# Designing a minibinder against a Mutator family transposase

The target was a Mutator family transposase from Actinomycetes, possibly a single domain of the full protein. The binding site was a largely hydrophobic stretch of β-strands with a neighboring helix, and the binder was an 85-residue helical protein.

Target sequence: MSGLTDKANEQLDVFRTRPPDHIRFPYLFLDATYVKARLNHQIVSQAVVIATGVTEDGGREVLGVMVGDSETEAFWAEFLRSLRERGLTGVRLVISDSHSGLVKAIRKVMIGAAWQRCRVH

Starting binder: MTPKEFFEKMKEIVLKIIKKDPNPKDEDVKKFLDLAKEVLKTKDEFEANEIILKGVIIALKIMKAYGYPASFSLEILEKFLEENQ

Predicted structure:
């Protein structure tokens, strides 16, 4: 009595193959922080990020989460590309805390989108 | 935002995802919920961060199984932890 049932596996397959292209997210919020912890007797610092899309009528949906060693331009570009590969379209504005690597990644991956600093949570 | 605030957002995501499963007996879900309880009991910030990061890694495994984007570095971290067990 462990693991997923055949019914649960079928639901996962349908969910993973469904195209998400019927809802555009003109606004993309990126929440990020560093978590400093001890793993395997070493002190590590991991960047953790949540992407939330907002539709034209104000609906909110979490689009993805990522963990990485640092908030480099490469980290952000890979994350943004992963969102696009799963069907994210129509982004006009990306809202986040300031980070130069993020701004560069937006210019590369989200052509036509603007960036705005988040001042209030 | 703080690591605890981030973790609370991760909990909301995971709980929303697993509500669709009629019988969520996945081992990763059990591990995640246990870690979430442990975070609430942990007063030391540095110790709580260790639990939070472990929980985030498991939450990402759950999210990937349900079709959400997941980090490449999650796979690297999992291999690192497995080699040192």
């Amino acid at each position: 009595m462990s693991g997923l049932t055949d019914k649960a596996n079928e639901q996962l397959d349908v969910f993973r193959t469904r195209p998400p292209d019927h809802i555009r997210f003109p606004y993309l919020f990126l929440d990020a922080t560093y978590v400093k912890a001890r793993l395997n007797h070493q002190i590590v610092s991991q960047a953790v990020v949540i992407a939330t899309g907002v539709t034209e009528d104000g609906g909110r949906e979490v689009l993805g989460v990522m963990v990485g060693d640092s908030e480099t331009e490469a980290f952000w570009a890979e994350f943004l590309r992963s969102l696009r590969e799963r069907g994210l379209t129509g982004v006009r504005l990306v809202i986040s805390d300031s980070h130069s690597g993020l701004v560069k990644a937006i210019r590369k991956v989200m052509i036509g989108a603007a960036w705005q600093r988040c001042r209030v949570h | 935002m703080t690591p605890k605030e981030f973790f609370e957002k991760m909990k909301e995501i995971v709980l929303k995802i697993i509500k669709k499963d009629p019988n969520p007996k996945d081992e990763d879900v059990k591990k995640f919920l246990d870690l979430a309880k442990e975070v609430l009991k942990t007063k030391d910030e540095f110790e709580a961060n260790e639990i939070i990061l472990k929980g985030v890694i498991i939450a990402l495994k759950i999210m990937k199984a349900y079709g959400y984007p997941a980090s490449f570095s999650l796979e690297i971290l999992e291999k690192f932890l497995e080699e040192n067990q």

Every structure and binding change here was computed from modelled interfaces, and none was measured.

The binder's first helix lay against target T33, V35, V48 and I50, its third ran from target R38 to V65, and the following loop and fourth helix reached target V67, E78 and R86. Each step mutated the working design, meaning the best one so far, and was compared with it.

## 1. Positions 46, 71 and 72

The first step changed F to H at position 46, S to H at 71 and F to V at 72. F46 had packed against target K36, A37, R38 and I43, S71 had grazed target V65 to V67, and F72 had rested on target E78.

Introducing these mutations decreased the predicted affinity, so the starting design stayed. H71 gained a backbone hydrogen bond to target V65, but H46 held no stable contact and V72 only brushed target V67. Losing two aromatic surfaces may have outweighed the gain.

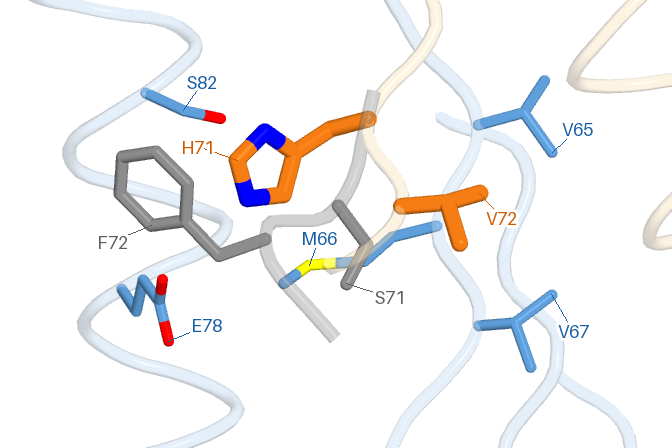
S to H at position 71 and F to V at 72 near target V65, M66, V67 and E78, with old side chains gray, new ones orange and target residues blue. Only one of the repeated predictions is pictured each time, with dashes for its possible hydrogen bonds; the text counts only contacts that most of the models share.

## 2. Position 6

F to M at position 6 replaced a ring that had packed on target T33, V48, V49 and I50.

Relative to the working design, the mutation seemed to favor complex formation in the model, and it was carried forward. M6 kept only target T33 and V48, but the binder shifted: its P3 reached target T33, its V56 met target V48, and its S71 formed a backbone hydrogen bond with target V65. The flexible methionine may have let the binder settle better against the strands.

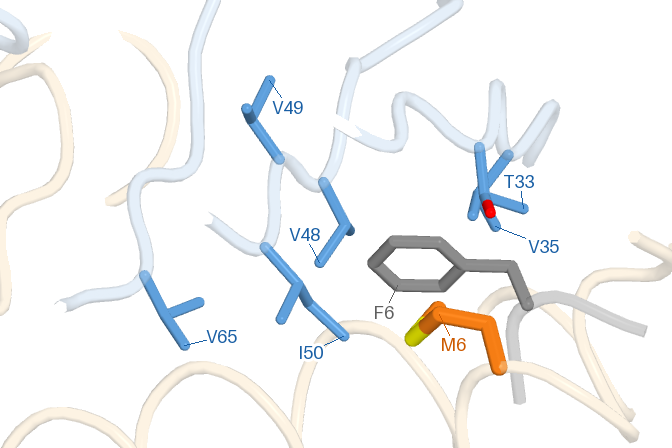
F to M at position 6, with target T33, V48, V49 and I50.

## 3. Positions 46, 71 and 83

This step combined F to E at position 46, S to K at 71 and E to D at 83. F46 had touched target K36, R38 and I43, S71 had made backbone hydrogen bonds with target V65 and V67, and E83 had skimmed target L39.

For this binder, the combination was predicted to be binding-neutral, and it was set aside. In a shifted pose, K71 kept both backbone bonds, packed on target F75 and F79, and formed a salt bridge with target E78. D83 met target L39 and N40, while E46 lost contact. Gains and losses may have cancelled.

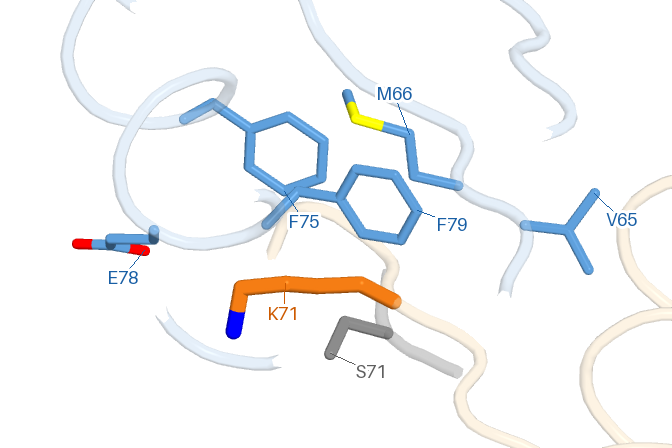
S to K at position 71, with target V65, M66, F75, E78 and F79.

## 4. Positions 46, 72 and 73

Here F to E at position 46 came with F to L at 72 and S to N at 73. F46 had lain on target K36, R38 and I43. F72 had only grazed target V67, whose backbone was hydrogen-bonded to that of S73.

Introducing the three left the predicted affinity about unchanged, and they were not kept. The pose moved and E46 again lost contact, while L72 packed on target V67. N73 retained the backbone bond, which needs no particular side chain. Two neutral results without F46 suggested that its ring was dispensable in some combinations.

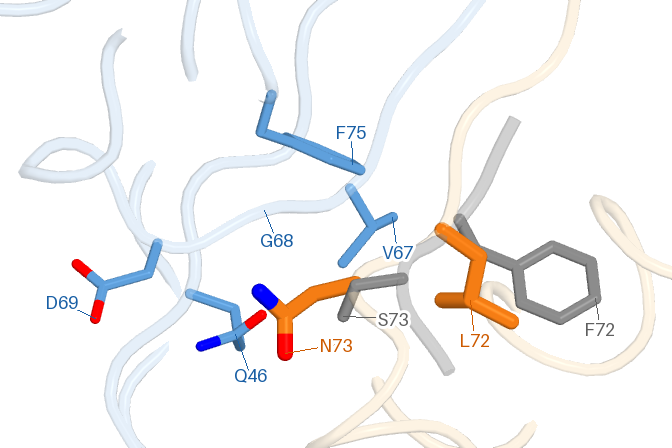
S to N at position 73 and F to L at 72, with target Q46, V67 and F75.

## 5. Positions 53, 66 and 70

The mutations were L to N at position 53, Y to W at 66 and A to V at 70. L53 had packed on target V35 and Q46, Y66 had no lasting contact, and A70 had brushed target V65.

Relative to the working design, the set was predicted to strongly disfavor complex formation and was dropped. N53 stayed on target V35 and hydrogen-bonded to the backbone of target K36, while W66 and V70 made only glancing contacts. The binder shifted, and its P3 and M10 lost packing. A polar residue replacing leucine was a plausible cause, though it was never tested alone.

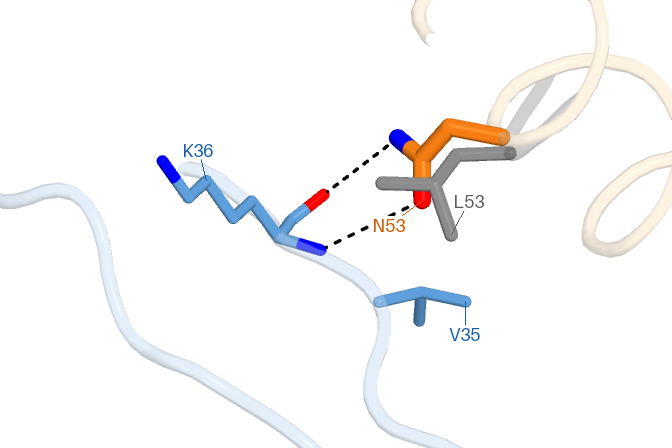
L to N at position 53 near target V35 and K36, with the old binder laid onto the new pose.

## 6. Position 60

L to K at position 60 altered a residue that had packed on target V65 and V67.

For this binder, the mutation was predicted to hinder binding, and leucine stayed. K60 found no stable partner, and the pose shifted. The two valines offer nothing to compensate a charge, which probably explained the loss.

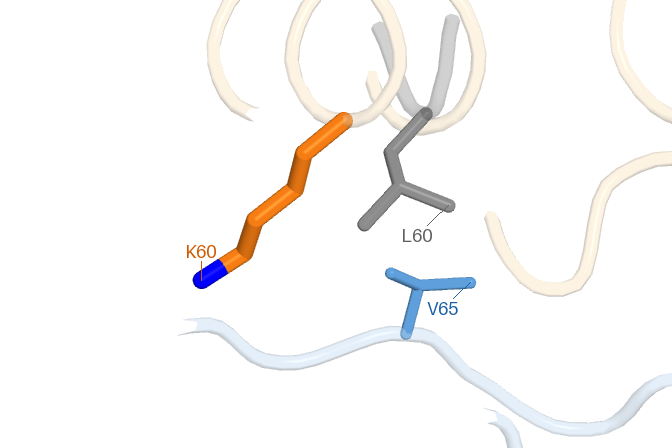
L to K at position 60 near target V65, with the old binder laid onto the new pose.

## 7. Position 3

P to I at position 3 changed the start of the first helix, where proline had sat on target T33 and V35.

Introducing isoleucine sharply decreased the predicted affinity, and it was discarded. The model could not place the binder reliably, so no new contacts could be read. Proline's compact ring or constrained backbone may have mattered more than hydrophobicity alone.

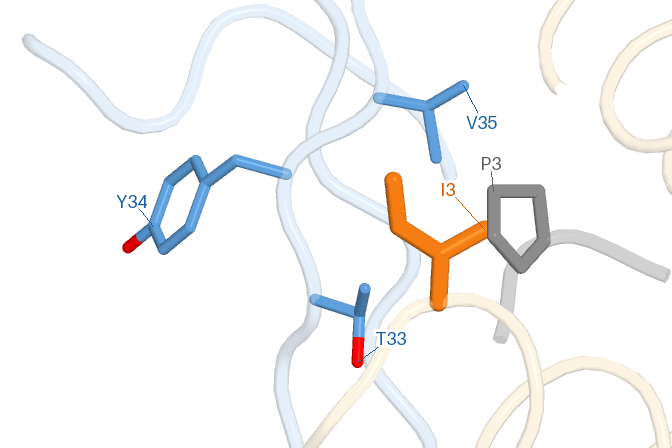
P to I at position 3, with target T33, Y34 and V35.

## 8. Position 10

M to E at position 10 replaced a side chain lying on target I50 and V65.

Relative to the working design, the mutation seemed to disfavor the modelled complex and was not kept. E10 retained target V65 but lost I50 as the pose shifted. Binder K16 gained a salt bridge with target E61, which apparently did not repay the cost of a carboxylate on a hydrophobic patch.

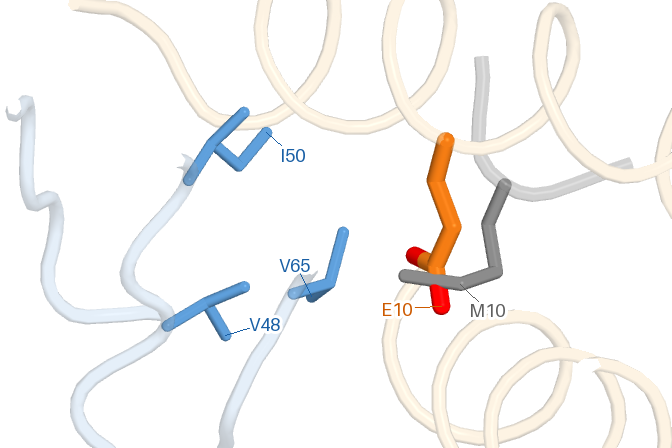
M to E at position 10, with target V48, I50 and V65.

## 9. Position 3

P to D at position 3 put an acidic residue where proline had touched target T33 and V35.

For this binder, aspartate was expected to hinder binding, and proline remained. D3 kept target V35 but lost T33. Since both a hydrophobic and a charged replacement had fared worse, proline's own shape was the likelier requirement.

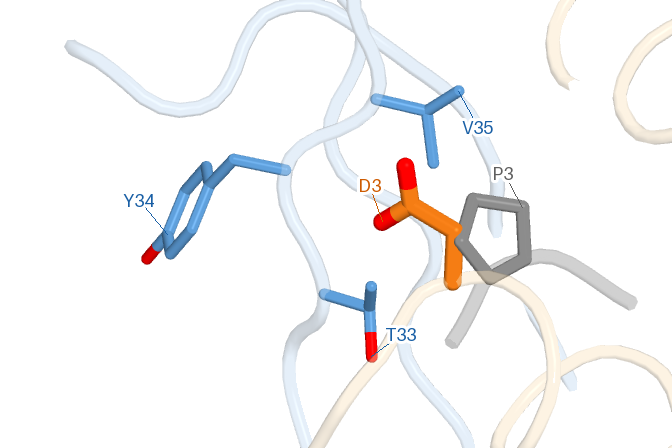
P to D at position 3, with target T33, Y34 and V35.

## 10. Position 83

E to K at position 83 reversed the charge of a residue that had just brushed target L39.

Introducing lysine left the predicted affinity essentially unchanged, and the working design stood. K83 made no persistent contact, so charge probably mattered little at this edge of the interface.

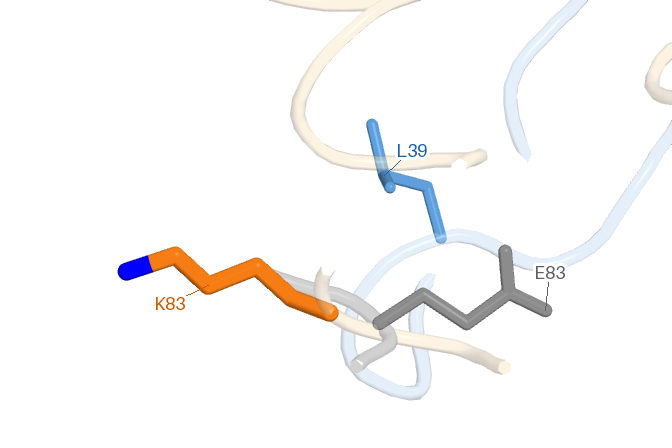
E to K at position 83, with target L39.

## 11. Position 22

P to L at position 22 changed a loop residue with no consistent target contact.

Relative to the working design, the mutation seemed to leave the modelled complex about as favorable, and it was not adopted. L22 did not engage the target either, so its hydrophobic surface presumably went unused.

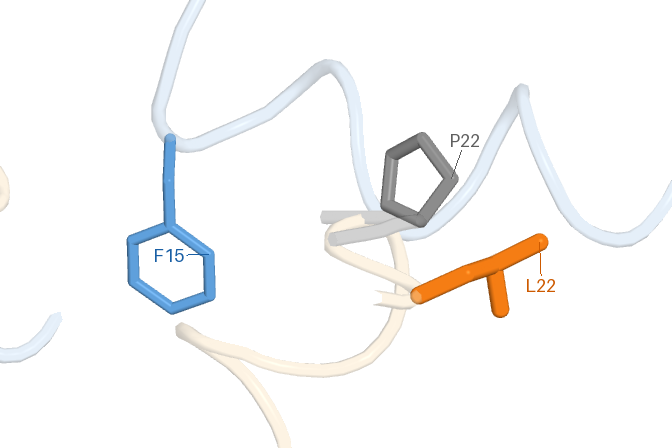
P to L at position 22, with target F15.

## 12. Position 76

I to T at position 76 shrank a side chain that had packed on target Q46.

For this binder, the mutation was computed to be binding-neutral, and isoleucine stayed. T76 lost the contact, while binder F80 took over from binder K79 on target L39. The contact with Q46 probably contributed little.

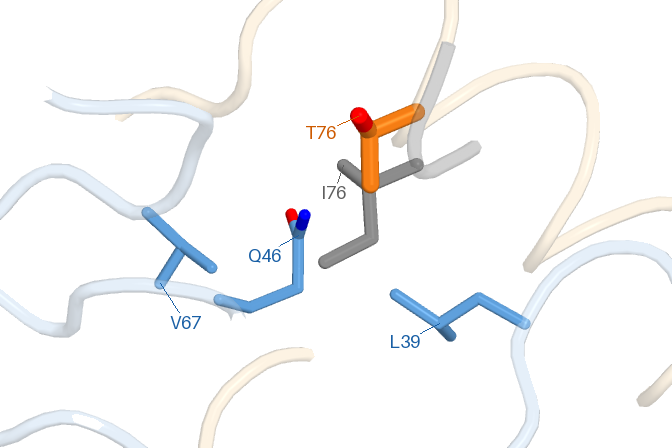
I to T at position 76, with target L39, Q46 and V67.

## 13. Positions 3, 49 and 56

This step joined P to D at position 3, N to L at 49 and V to T at 56. P3 had touched target T33 and V35, and V56 target V48. N49 had packed along target V35 to A37 and hydrogen-bonded to the backbone of K36.

Introducing the trio greatly decreased the predicted affinity, and it was rejected. No reliable pose emerged. D3 had already been unfavorable alone, and the other two may have added to the damage, since leucine cannot make the side-chain hydrogen bond and threonine is more polar than valine.

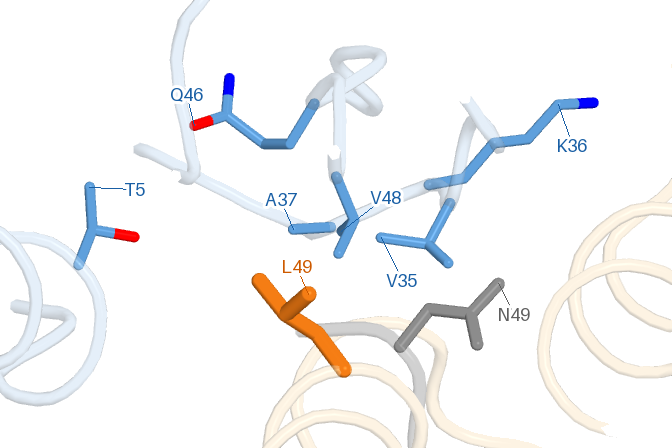
N to L at position 49, with target V35, K36, A37 and Q46.

## 14. Position 21

D to Q at position 21 removed a charge from a loop residue that had no lasting target contact.

Relative to the working design, the mutation was predicted to leave complex formation unaffected, and it was not retained. Q21 also stayed clear of the target, which likely explained the indifference.

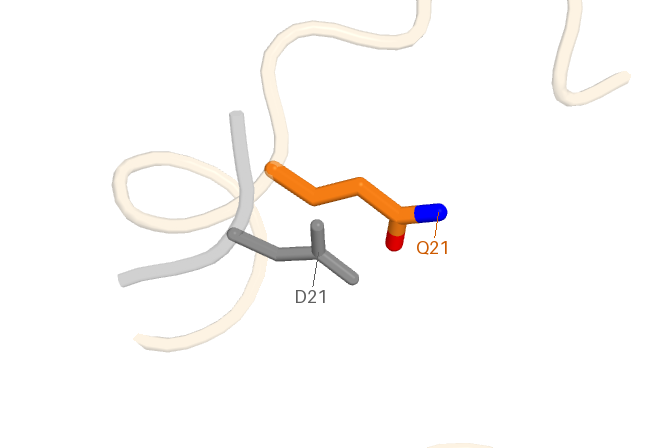
D to Q at position 21, with the old binder laid onto the new pose and no target residue close enough to draw.

## 15. Position 82

E to D at position 82 shortened a side chain that had hydrogen-bonded to target N40.

For this binder, the mutation was predicted to be binding-neutral, and glutamate stayed. D82 lost the bond, which suggested that this peripheral interaction was worth little, perhaps because water could replace it.

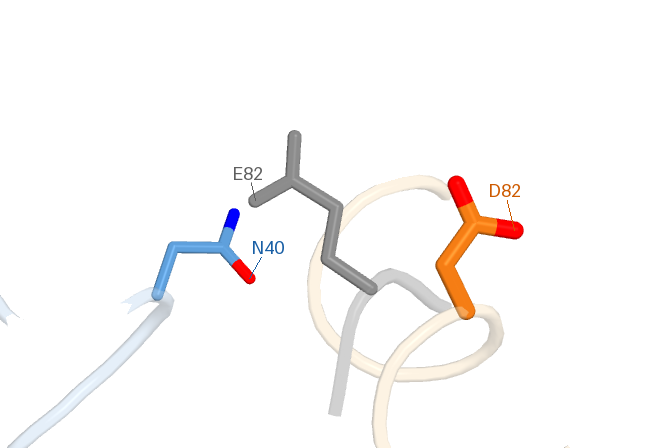
E to D at position 82, with target N40.

## 16. Positions 10, 46 and 82

The mutations were M to R at position 10, F to W at 46 and E to Q at 82. M10 had packed on target I50 and V65, F46 on target K36, R38 and I43, and E82 had bonded to target N40.

Introducing them lowered the predicted affinity substantially, and none was kept. The model found no dependable pose. A charge at position 10 was a reasonable suspect, given step 8, but the bulkier tryptophan could also have contributed.

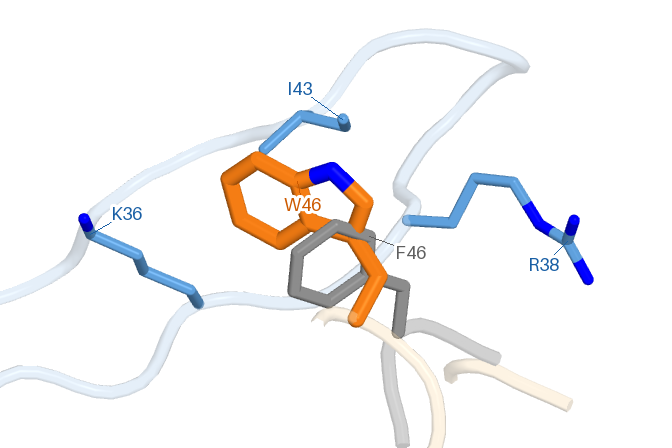
F to W at position 46, with target K36, R38 and I43.

## 17. Position 70

A to L at position 70 enlarged a loop residue that had grazed target V65.

Relative to the working design, the mutation seemed to disfavor complex formation in the model, and it was dropped. L70 still only grazed that valine, while neighboring binder P69 lost its backbone hydrogen bond to target V65 and its packing on target L83. Leucine may have disturbed the loop without adding useful contact.

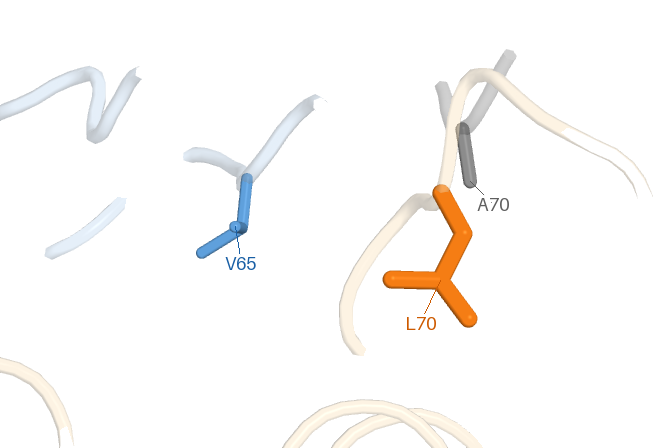
A to L at position 70, with target V65.

## 18. Positions 70, 71 and 72

This step combined A to V at position 70, S to K at 71 and F to L at 72. A70 and F72 had lightly touched target V65 and V67 respectively, and S71 had made backbone hydrogen bonds to both.

For this binder, the combination was predicted to help binding, and it became the working design. In a shifted pose, L72 packed on target M66 and E78, and binder S73 gained packing on M66 and a hydrogen bond to the backbone of target V65. V70 remained marginal, and K71 had no stable contact, unlike in step 3. The segment may have reseated more favorably along the strand. Each mutation had appeared earlier in a neutral or worse combination, so none could be credited alone.

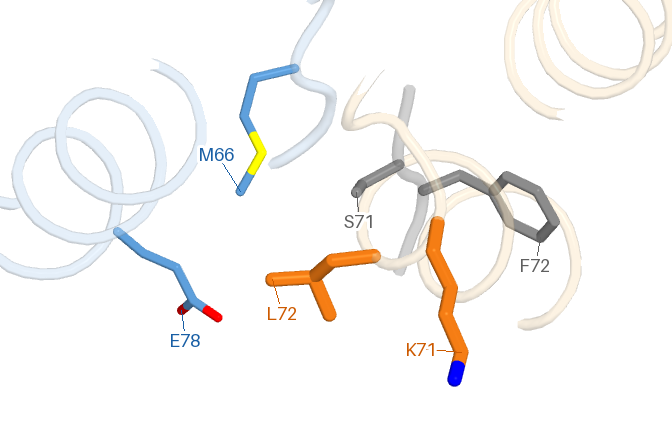
S to K at position 71 and F to L at 72 near target M66 and E78, with the old binder laid onto the new pose.

## The final design

The best design came from step 18 and carried F to M at position 6, A to V at 70, S to K at 71 and F to L at 72. It was predicted to bind far better than the starting design, with a confidently modelled interface.

Final binder: MTPKEMFEKMKEIVLKIIKKDPNPKDEDVKKFLDLAKEVLKTKDEFEANEIILKGVIIALKIMKAYGYPVKLSLEILEKFLEENQ

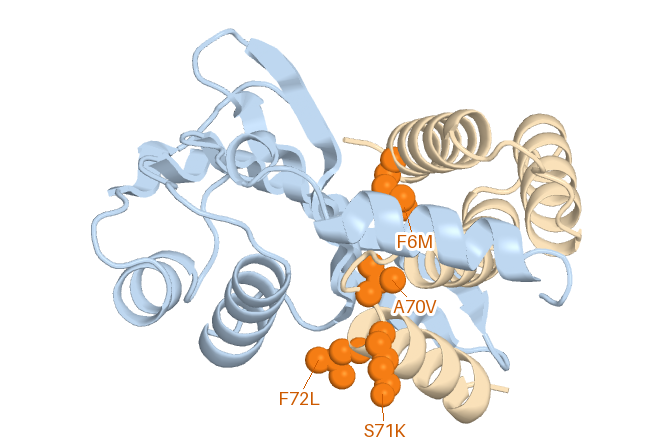
The final complex, with the target pale blue, the binder pale orange and side chains that differ from the start as orange spheres.

## What this target wants from a binder

The predictions favored nonpolar side chains over the target's strands: proline at binder position 3 on target T33 and V35, methionine at 6 on T33 and V48, methionine at 10 on I50 and V65, and leucine at 60 on V65. Binder N49, bonded to the backbone of target K36, and binder L53, on target V35, also looked worth keeping, though both were changed only in combinations.

Along target V65 to V67, the model favored binder V70, K71 and L72 as a set, with S73 hydrogen-bonding to the target backbone. Binder positions 21, 22, 76, 82 and 83 tolerated the single mutations tried and gained nothing from them.

The predictions argued against replacing binder P3, placing a charge at position 10 or 60, or putting leucine at position 70.